# Side-chain replacements in a minibinder for a histidine phosphotransferase

The target is a histidine phosphotransferase from Phyllobacterium.

Target sequence: MEDKLNELRQRFLERCGTNLPLLRAGYSIGEGAAVDEQADFLRLIHSLAGSGGMFGFPAISNAAMELETVLQENGGQTNEDMVKTLLDGLIAAMNDALETRQDVGKS

Starting binder: SNESLIAVLEILLEMLEDIVENSEDDLDDVYEMAKAKVKSVKENGSSPRQIEYFIAFMEDLLEFIPEMQQ

All structures and binding outcomes here are computed predictions, not measurements.

## Asp60 to Phe

Does changing the binder's Asp60 to Phe affect binding at all? Yes, it is predicted to weaken it.

Asp60, in the binder's third helix, forms a salt bridge with the target's Arg15 and hydrogen bonds with its Ser47 and Ser51. Phe gives these up to lie against the target's Phe12 and Phe55, which the binder's Phe64 stops touching. Polar bonds are probably traded for packing that a neighbor already supplied.

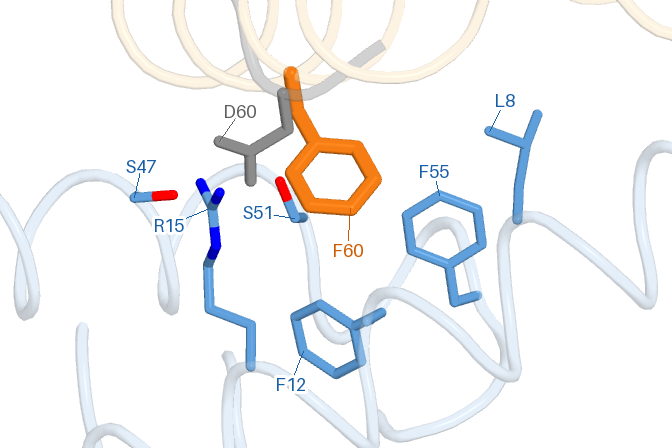
Asp60 (gray) to Phe (orange), with target residues in blue, including Phe12, Arg15, Ser47, Ser51 and Phe55. The close-ups each come from a single predicted structure, whose polar contacts are dashed; the text goes by what most predictions agree on, which may be fewer bonds.

## Leu27 to Phe and Phe64 to Glu

Would Leu27 to Phe with Phe64 to Glu strengthen the binder's grip? Yes, in the model it does.

Loop position 27 touches the target's Lys4 either way. In the third helix, Phe64 lies against the target's Arg11, Phe12, Arg15 and Phe55. Glu leaves the aromatic rings, touches Leu8 and forms salt bridges with both arginines, although the binder's Glu63 loses its own to Arg15. The binder's Asp29 also gains hydrogen bonds to the target's backbone. Charge pairing plausibly helps, but neither replacement is tested alone. This variant becomes the parent sequence.

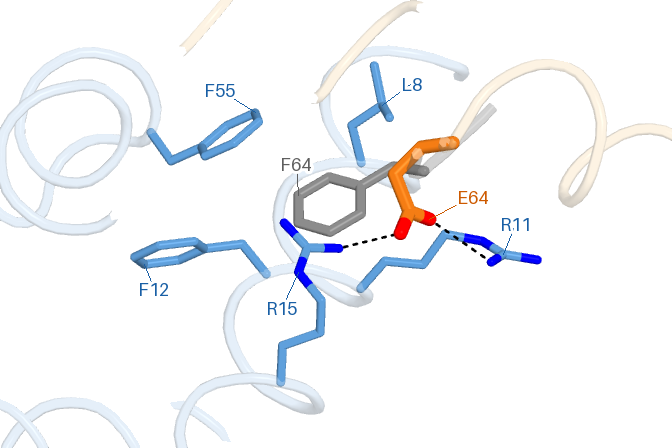
Phe64 to Glu, with the target's Leu8, Arg11, Phe12, Arg15 and Phe55.

## Met68 to Ile

How does the Met68 to Ile variant compare with the parent sequence? Its predicted binding falls behind.

Met68, near the end of the binder's third helix, rests against the target's Lys4, Glu7, Leu8 and Arg11. Ile reaches only the last two, and the binder's Leu61 loses contact with Leu8. A shorter, branched side chain may fit this surface less well than flexible Met.

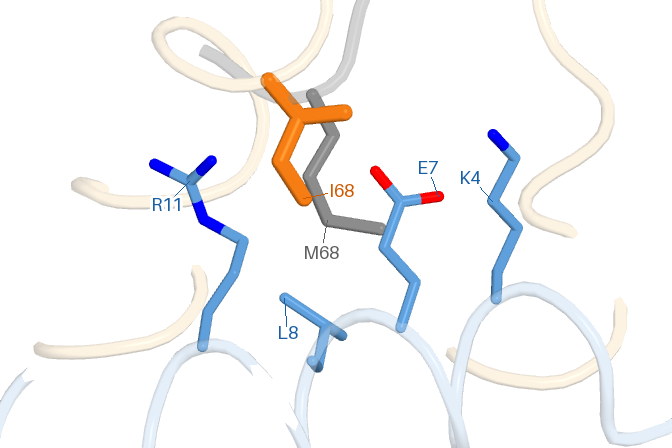
Met68 to Ile, with the target's Lys4, Glu7, Leu8 and Arg11.

## Asp60 to Phe and Met68 to Ile

Will a variant combining Asp60 to Phe and Met68 to Ile bind worse? Yes, it is expected to.

Phe60 exchanges hydrogen bonds to the target's Ser47 and Ser51 for packing against Arg11, Phe12, Arg15 and Phe55, while Ile68 loses the target's Lys4. Each replacement is also unfavorable alone, so both may contribute.

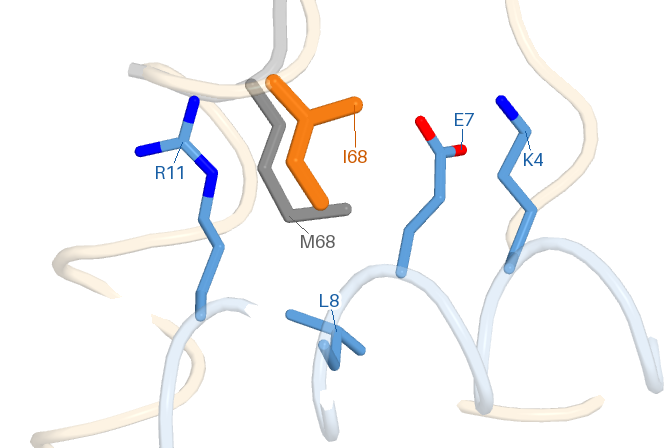
Met68 to Ile, beside the target's Lys4, Glu7, Leu8 and Arg11.

## Phe27 to Ile and Asp29 to Glu

Should Phe27 to Ile and Asp29 to Glu go into affinity maturation? No, together they are predicted to undermine binding.

Ile27 still touches the target's Lys4. Asp29, in the binder's second helix, hydrogen bonds to the backbone of the target's Asp3, Lys4 and Leu5, whereas Glu makes no lasting contact. Asp appears to cap the start of that target helix, and an extra carbon may misplace the carboxylate. The pair leaves each replacement's share uncertain.

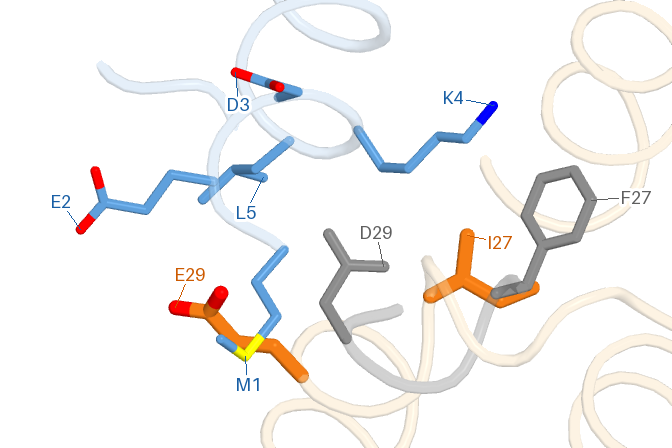
Asp29 to Glu and Phe27 to Ile, with the target's Met1 through Leu5.

## Asp26 to Tyr and Met68 to Asp

Is the variant with Asp26 to Tyr and Met68 to Asp an upgrade or a downgrade? A large downgrade in predicted binding.

Loop position 26 only grazes the target's Lys4 in either form. Asp68 keeps none of Met's contacts, and the binder's Glu64 loses the target's Leu8. A short acid seems ill suited to a spot beside the target's oily Leu8 and acidic Glu7, though Tyr26 may share the blame.

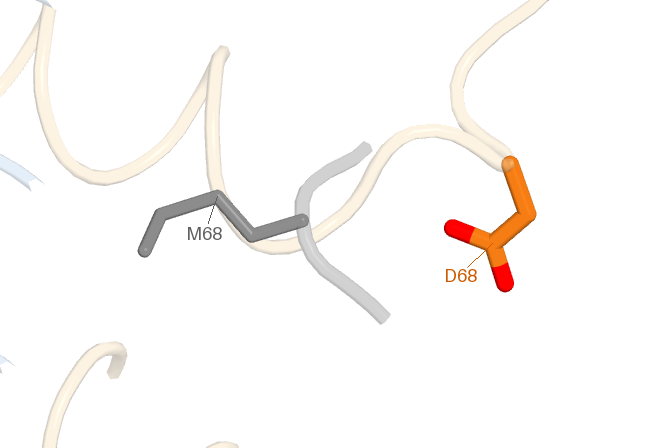
Met68 to Asp, with the parent binder superimposed on the variant's pose.

## Glu52 to Ser and Met68 to Ile

Do Glu52 to Ser and Met68 to Ile make any difference to binding? Yes, the computed binding weakens.

Glu52, in the third helix, hardly meets the target's His46, while Ser hydrogen bonds to it through both side chain and backbone. Ile68 again loses the target's Lys4. Any benefit from Ser52 is apparently too small to offset Ile68.

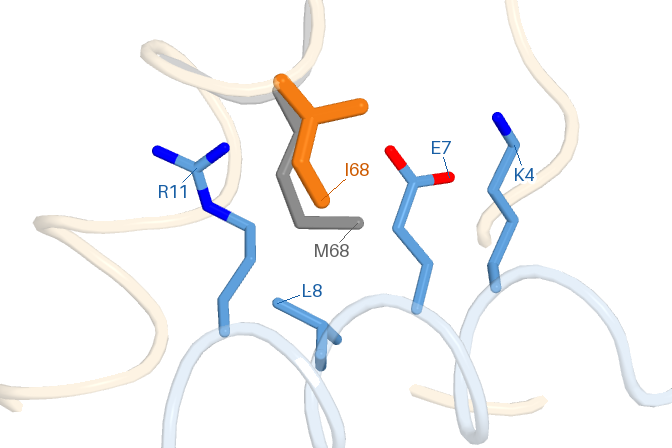
Met68 to Ile, near the target's Lys4, Glu7, Leu8 and Arg11.

## Asp29 to Gly

Would Asp29 to Gly tighten the binder's hold? No, it is predicted to loosen it.

Without a side chain, position 29 merely brushes the target's Met1, and its hydrogen bonds to the backbone of Asp3, Lys4 and Leu5 vanish. This single replacement supports the idea that the cap matters, though Gly may also destabilize the binder's helix.

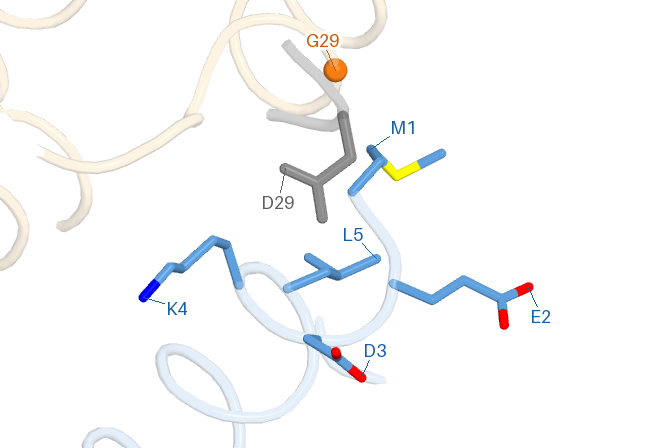
Asp29 to Gly, with the target's Met1 through Leu5.

## Met68 to Val

Where does the Met68 to Val variant stand against the parent sequence? Far behind it in predicted binding.

Val keeps the target's Glu7, Leu8 and Arg11 and loses only Lys4, which hardly explains so large a drop. Val is smaller than Ile and, like Asp, a poor helix former, so both fit and helix stability may suffer.

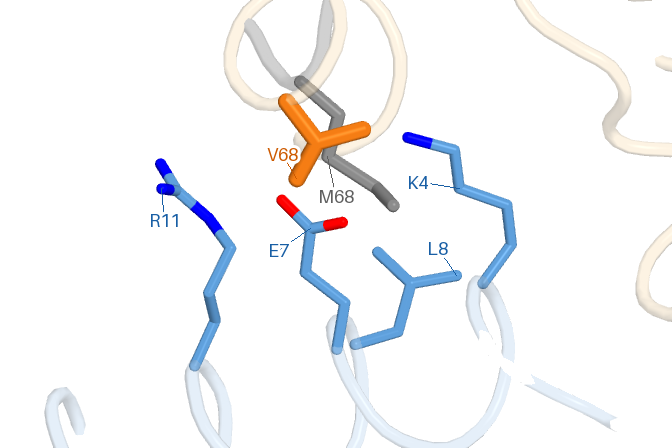
Met68 to Val, with the target's Lys4, Glu7, Leu8 and Arg11.

## Asp25 to Glu

Is the Asp25 to Glu variant going to bind worse? No, it is predicted to bind better.

Both acids at this loop position lie against the target's Lys4 and form a salt bridge with it. The binder's Glu67 loses a backbone hydrogen bond to the target's Arg11, so the contacts do not explain the gain. Longer Glu may simply reach the lysine more comfortably. This variant becomes the parent sequence.

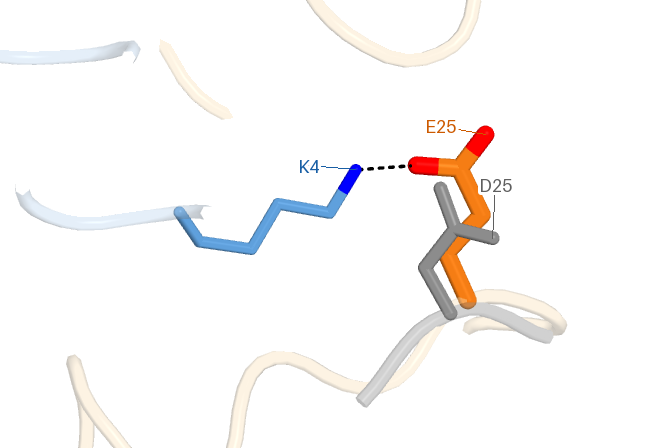
Asp25 to Glu, with the target's Lys4.

## Phe54 to Leu

Does Phe54 to Leu belong in affinity maturation? No, it seems to reduce the modelled binding.

Phe54, in the binder's third helix, presses against the target's Met54, which Leu scarcely reaches. The binder's Asp29 also loses hydrogen bonds to the target's Lys4 and Leu5. The larger ring probably provides hydrophobic contact that Leu cannot match.

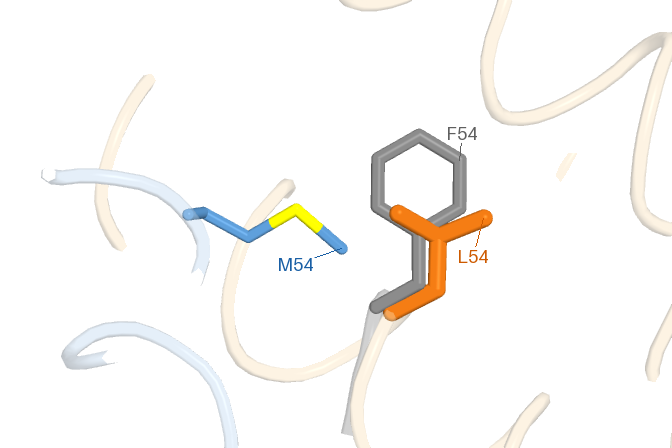
The binder's Phe54 to Leu, with the target's Met54.

## Ile19 to Leu and Met68 to Ile

Do Ile19 to Leu and Met68 to Ile make an upgrade or a downgrade? For predicted binding, a downgrade.

Position 19, in the binder's first helix, has no lasting target contact either way. In this parent sequence Met68 touches the target's Glu7, Leu8 and Arg11, and so does Ile. The contacts leave the loss unexplained, though it matches the earlier Ile68 results.

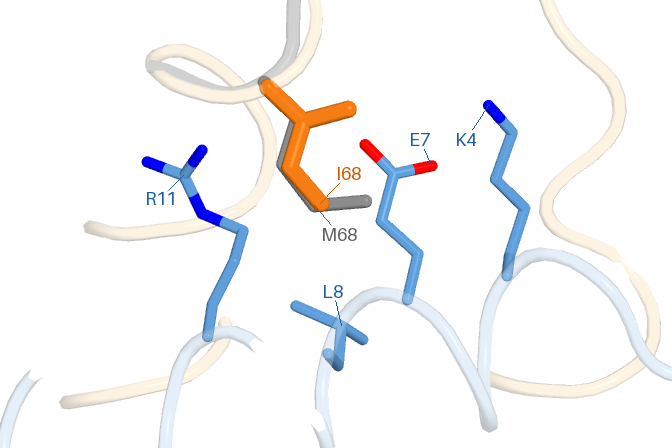
Met68 to Ile, alongside the target's Lys4, Glu7, Leu8 and Arg11.

## Gln50 to Glu

Does Gln50 to Glu do anything to binding? Not really, it is predicted to be about neutral.

Gln50, in the third helix, only skims the target's Met65, and Glu makes no lasting contact. The binder's Arg49 loses a salt bridge with the target's Glu68, at little apparent cost. Position 50 seems peripheral, and the parent sequence keeps Gln.

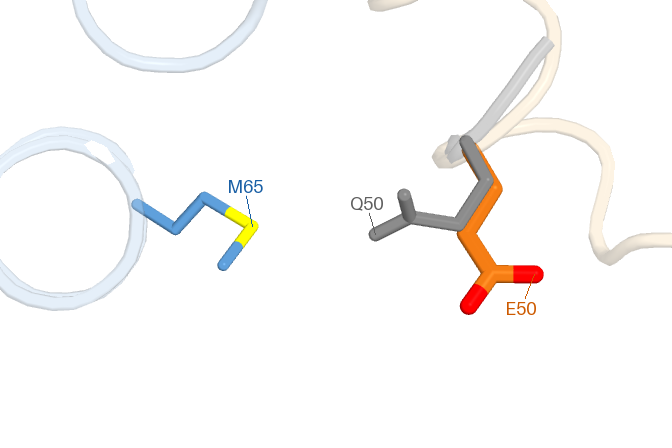
Gln50 to Glu, with the target's Met65.

## Asp60 to Phe

Would Asp60 to Phe strengthen the grip of the current parent sequence? No, the predicted grip weakens.

Phe settles against the target's Arg11, Phe12, Arg15 and Phe55 but gives up the hydrogen bonds to Ser47 and Ser51. With Glu at binder position 64, no Phe there competes for this patch, so the lost serine bonds are the likelier common cause.

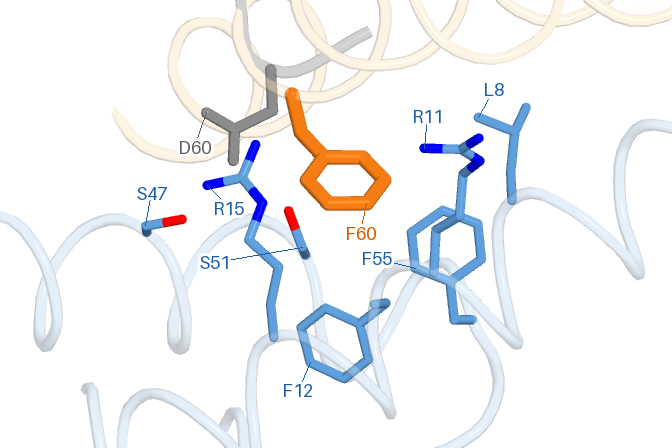
Asp60 to Phe, with target residues including Arg11, Phe12, Arg15, Ser47, Ser51 and Phe55.

## Met68 to Ile

How does Met68 to Ile alone stack up against the current parent sequence? It trails in computed binding.

Ile keeps the target's Leu8 and Arg11 but loses Glu7, and the binder's Leu61 again parts from Leu8. The particular contacts lost vary among Ile68 variants, which suggests that Met's overall shape matters more than any one partner.

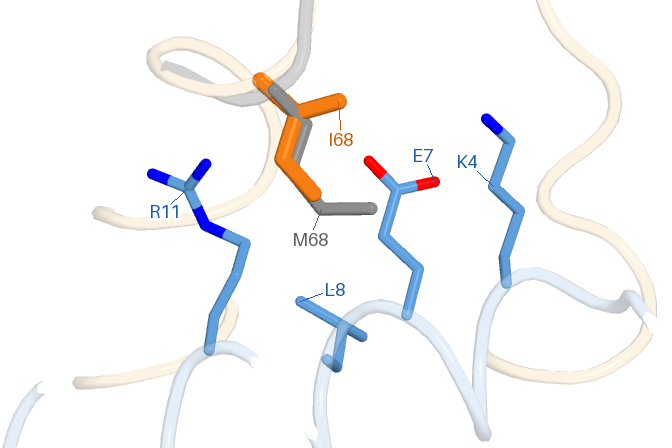
Met68 to Ile, shown with the target's Lys4, Glu7, Leu8 and Arg11.

## Glu25 to Tyr and Tyr53 to Trp

Will the variant with Glu25 to Tyr and Tyr53 to Trp bind worse? Yes, far worse by prediction.

Tyr25 touches the target's Lys4 but cannot form the salt bridge. In the third helix, Trp53 keeps the target's Ala49, Gly50 and Met65 and the hydrogen bond to Glu68, but no longer packs against His46 or Glu68. The lost charge, the bulkier ring or both could be responsible.

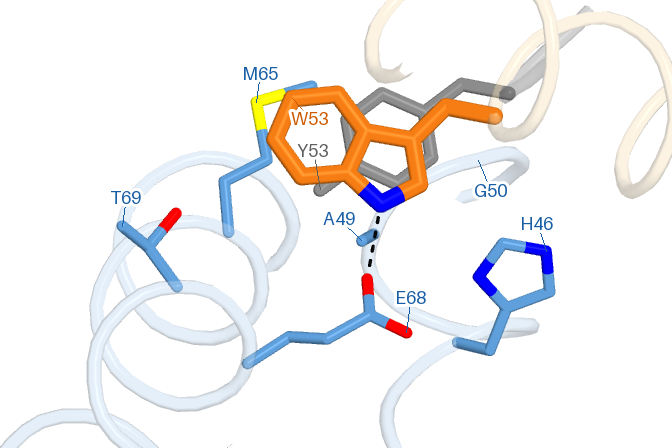
Tyr53 to Trp, with the target's His46, Ala49, Gly50, Met65, Glu68 and Thr69.

## The resulting design

The best design carries Asp25 to Glu, Leu27 to Phe and Phe64 to Glu. It is predicted to bind far better than the starting binder, with a confidently modelled interface.

Final binder: SNESLIAVLEILLEMLEDIVENSEEDFDDVYEMAKAKVKSVKENGSSPRQIEYFIAFMEDLLEEIPEMQQ

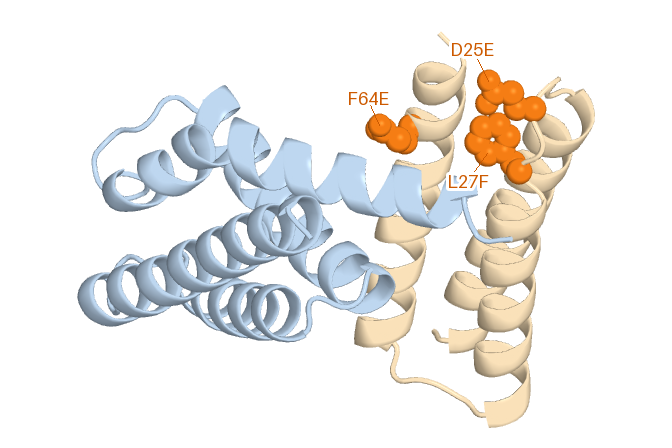
The final complex, with the target pale blue, the binder pale orange and the changed side chains as orange spheres.

## What this target wants from a binder

The predictions favor well-placed acids on the binder: Glu25 for the target's Lys4, Asp29 for the backbone at the start of its first helix, and Asp60 for its Ser47 and Ser51. Glu64 pairs with the target's Arg11 and Arg15, though its benefit is seen only together with Phe27.

For packing, they favor flexible Met at binder position 68, against the target's Glu7, Leu8 and Arg11, and Phe at 54, against the target's Met54. The binder's Tyr53 lies across the target's His46, Ala49 and Gly50 and hydrogen bonds to Glu68. The binder's Val30, Arg49, Phe57 and Leu61 also carry the interface but are never varied.

The predictions argue against Ile or Val at binder position 68, Phe at 60, Gly at 29 and Leu at 54. Asp68, Glu29, Tyr25 and Trp53 are suspect too, although each appears only in a pair.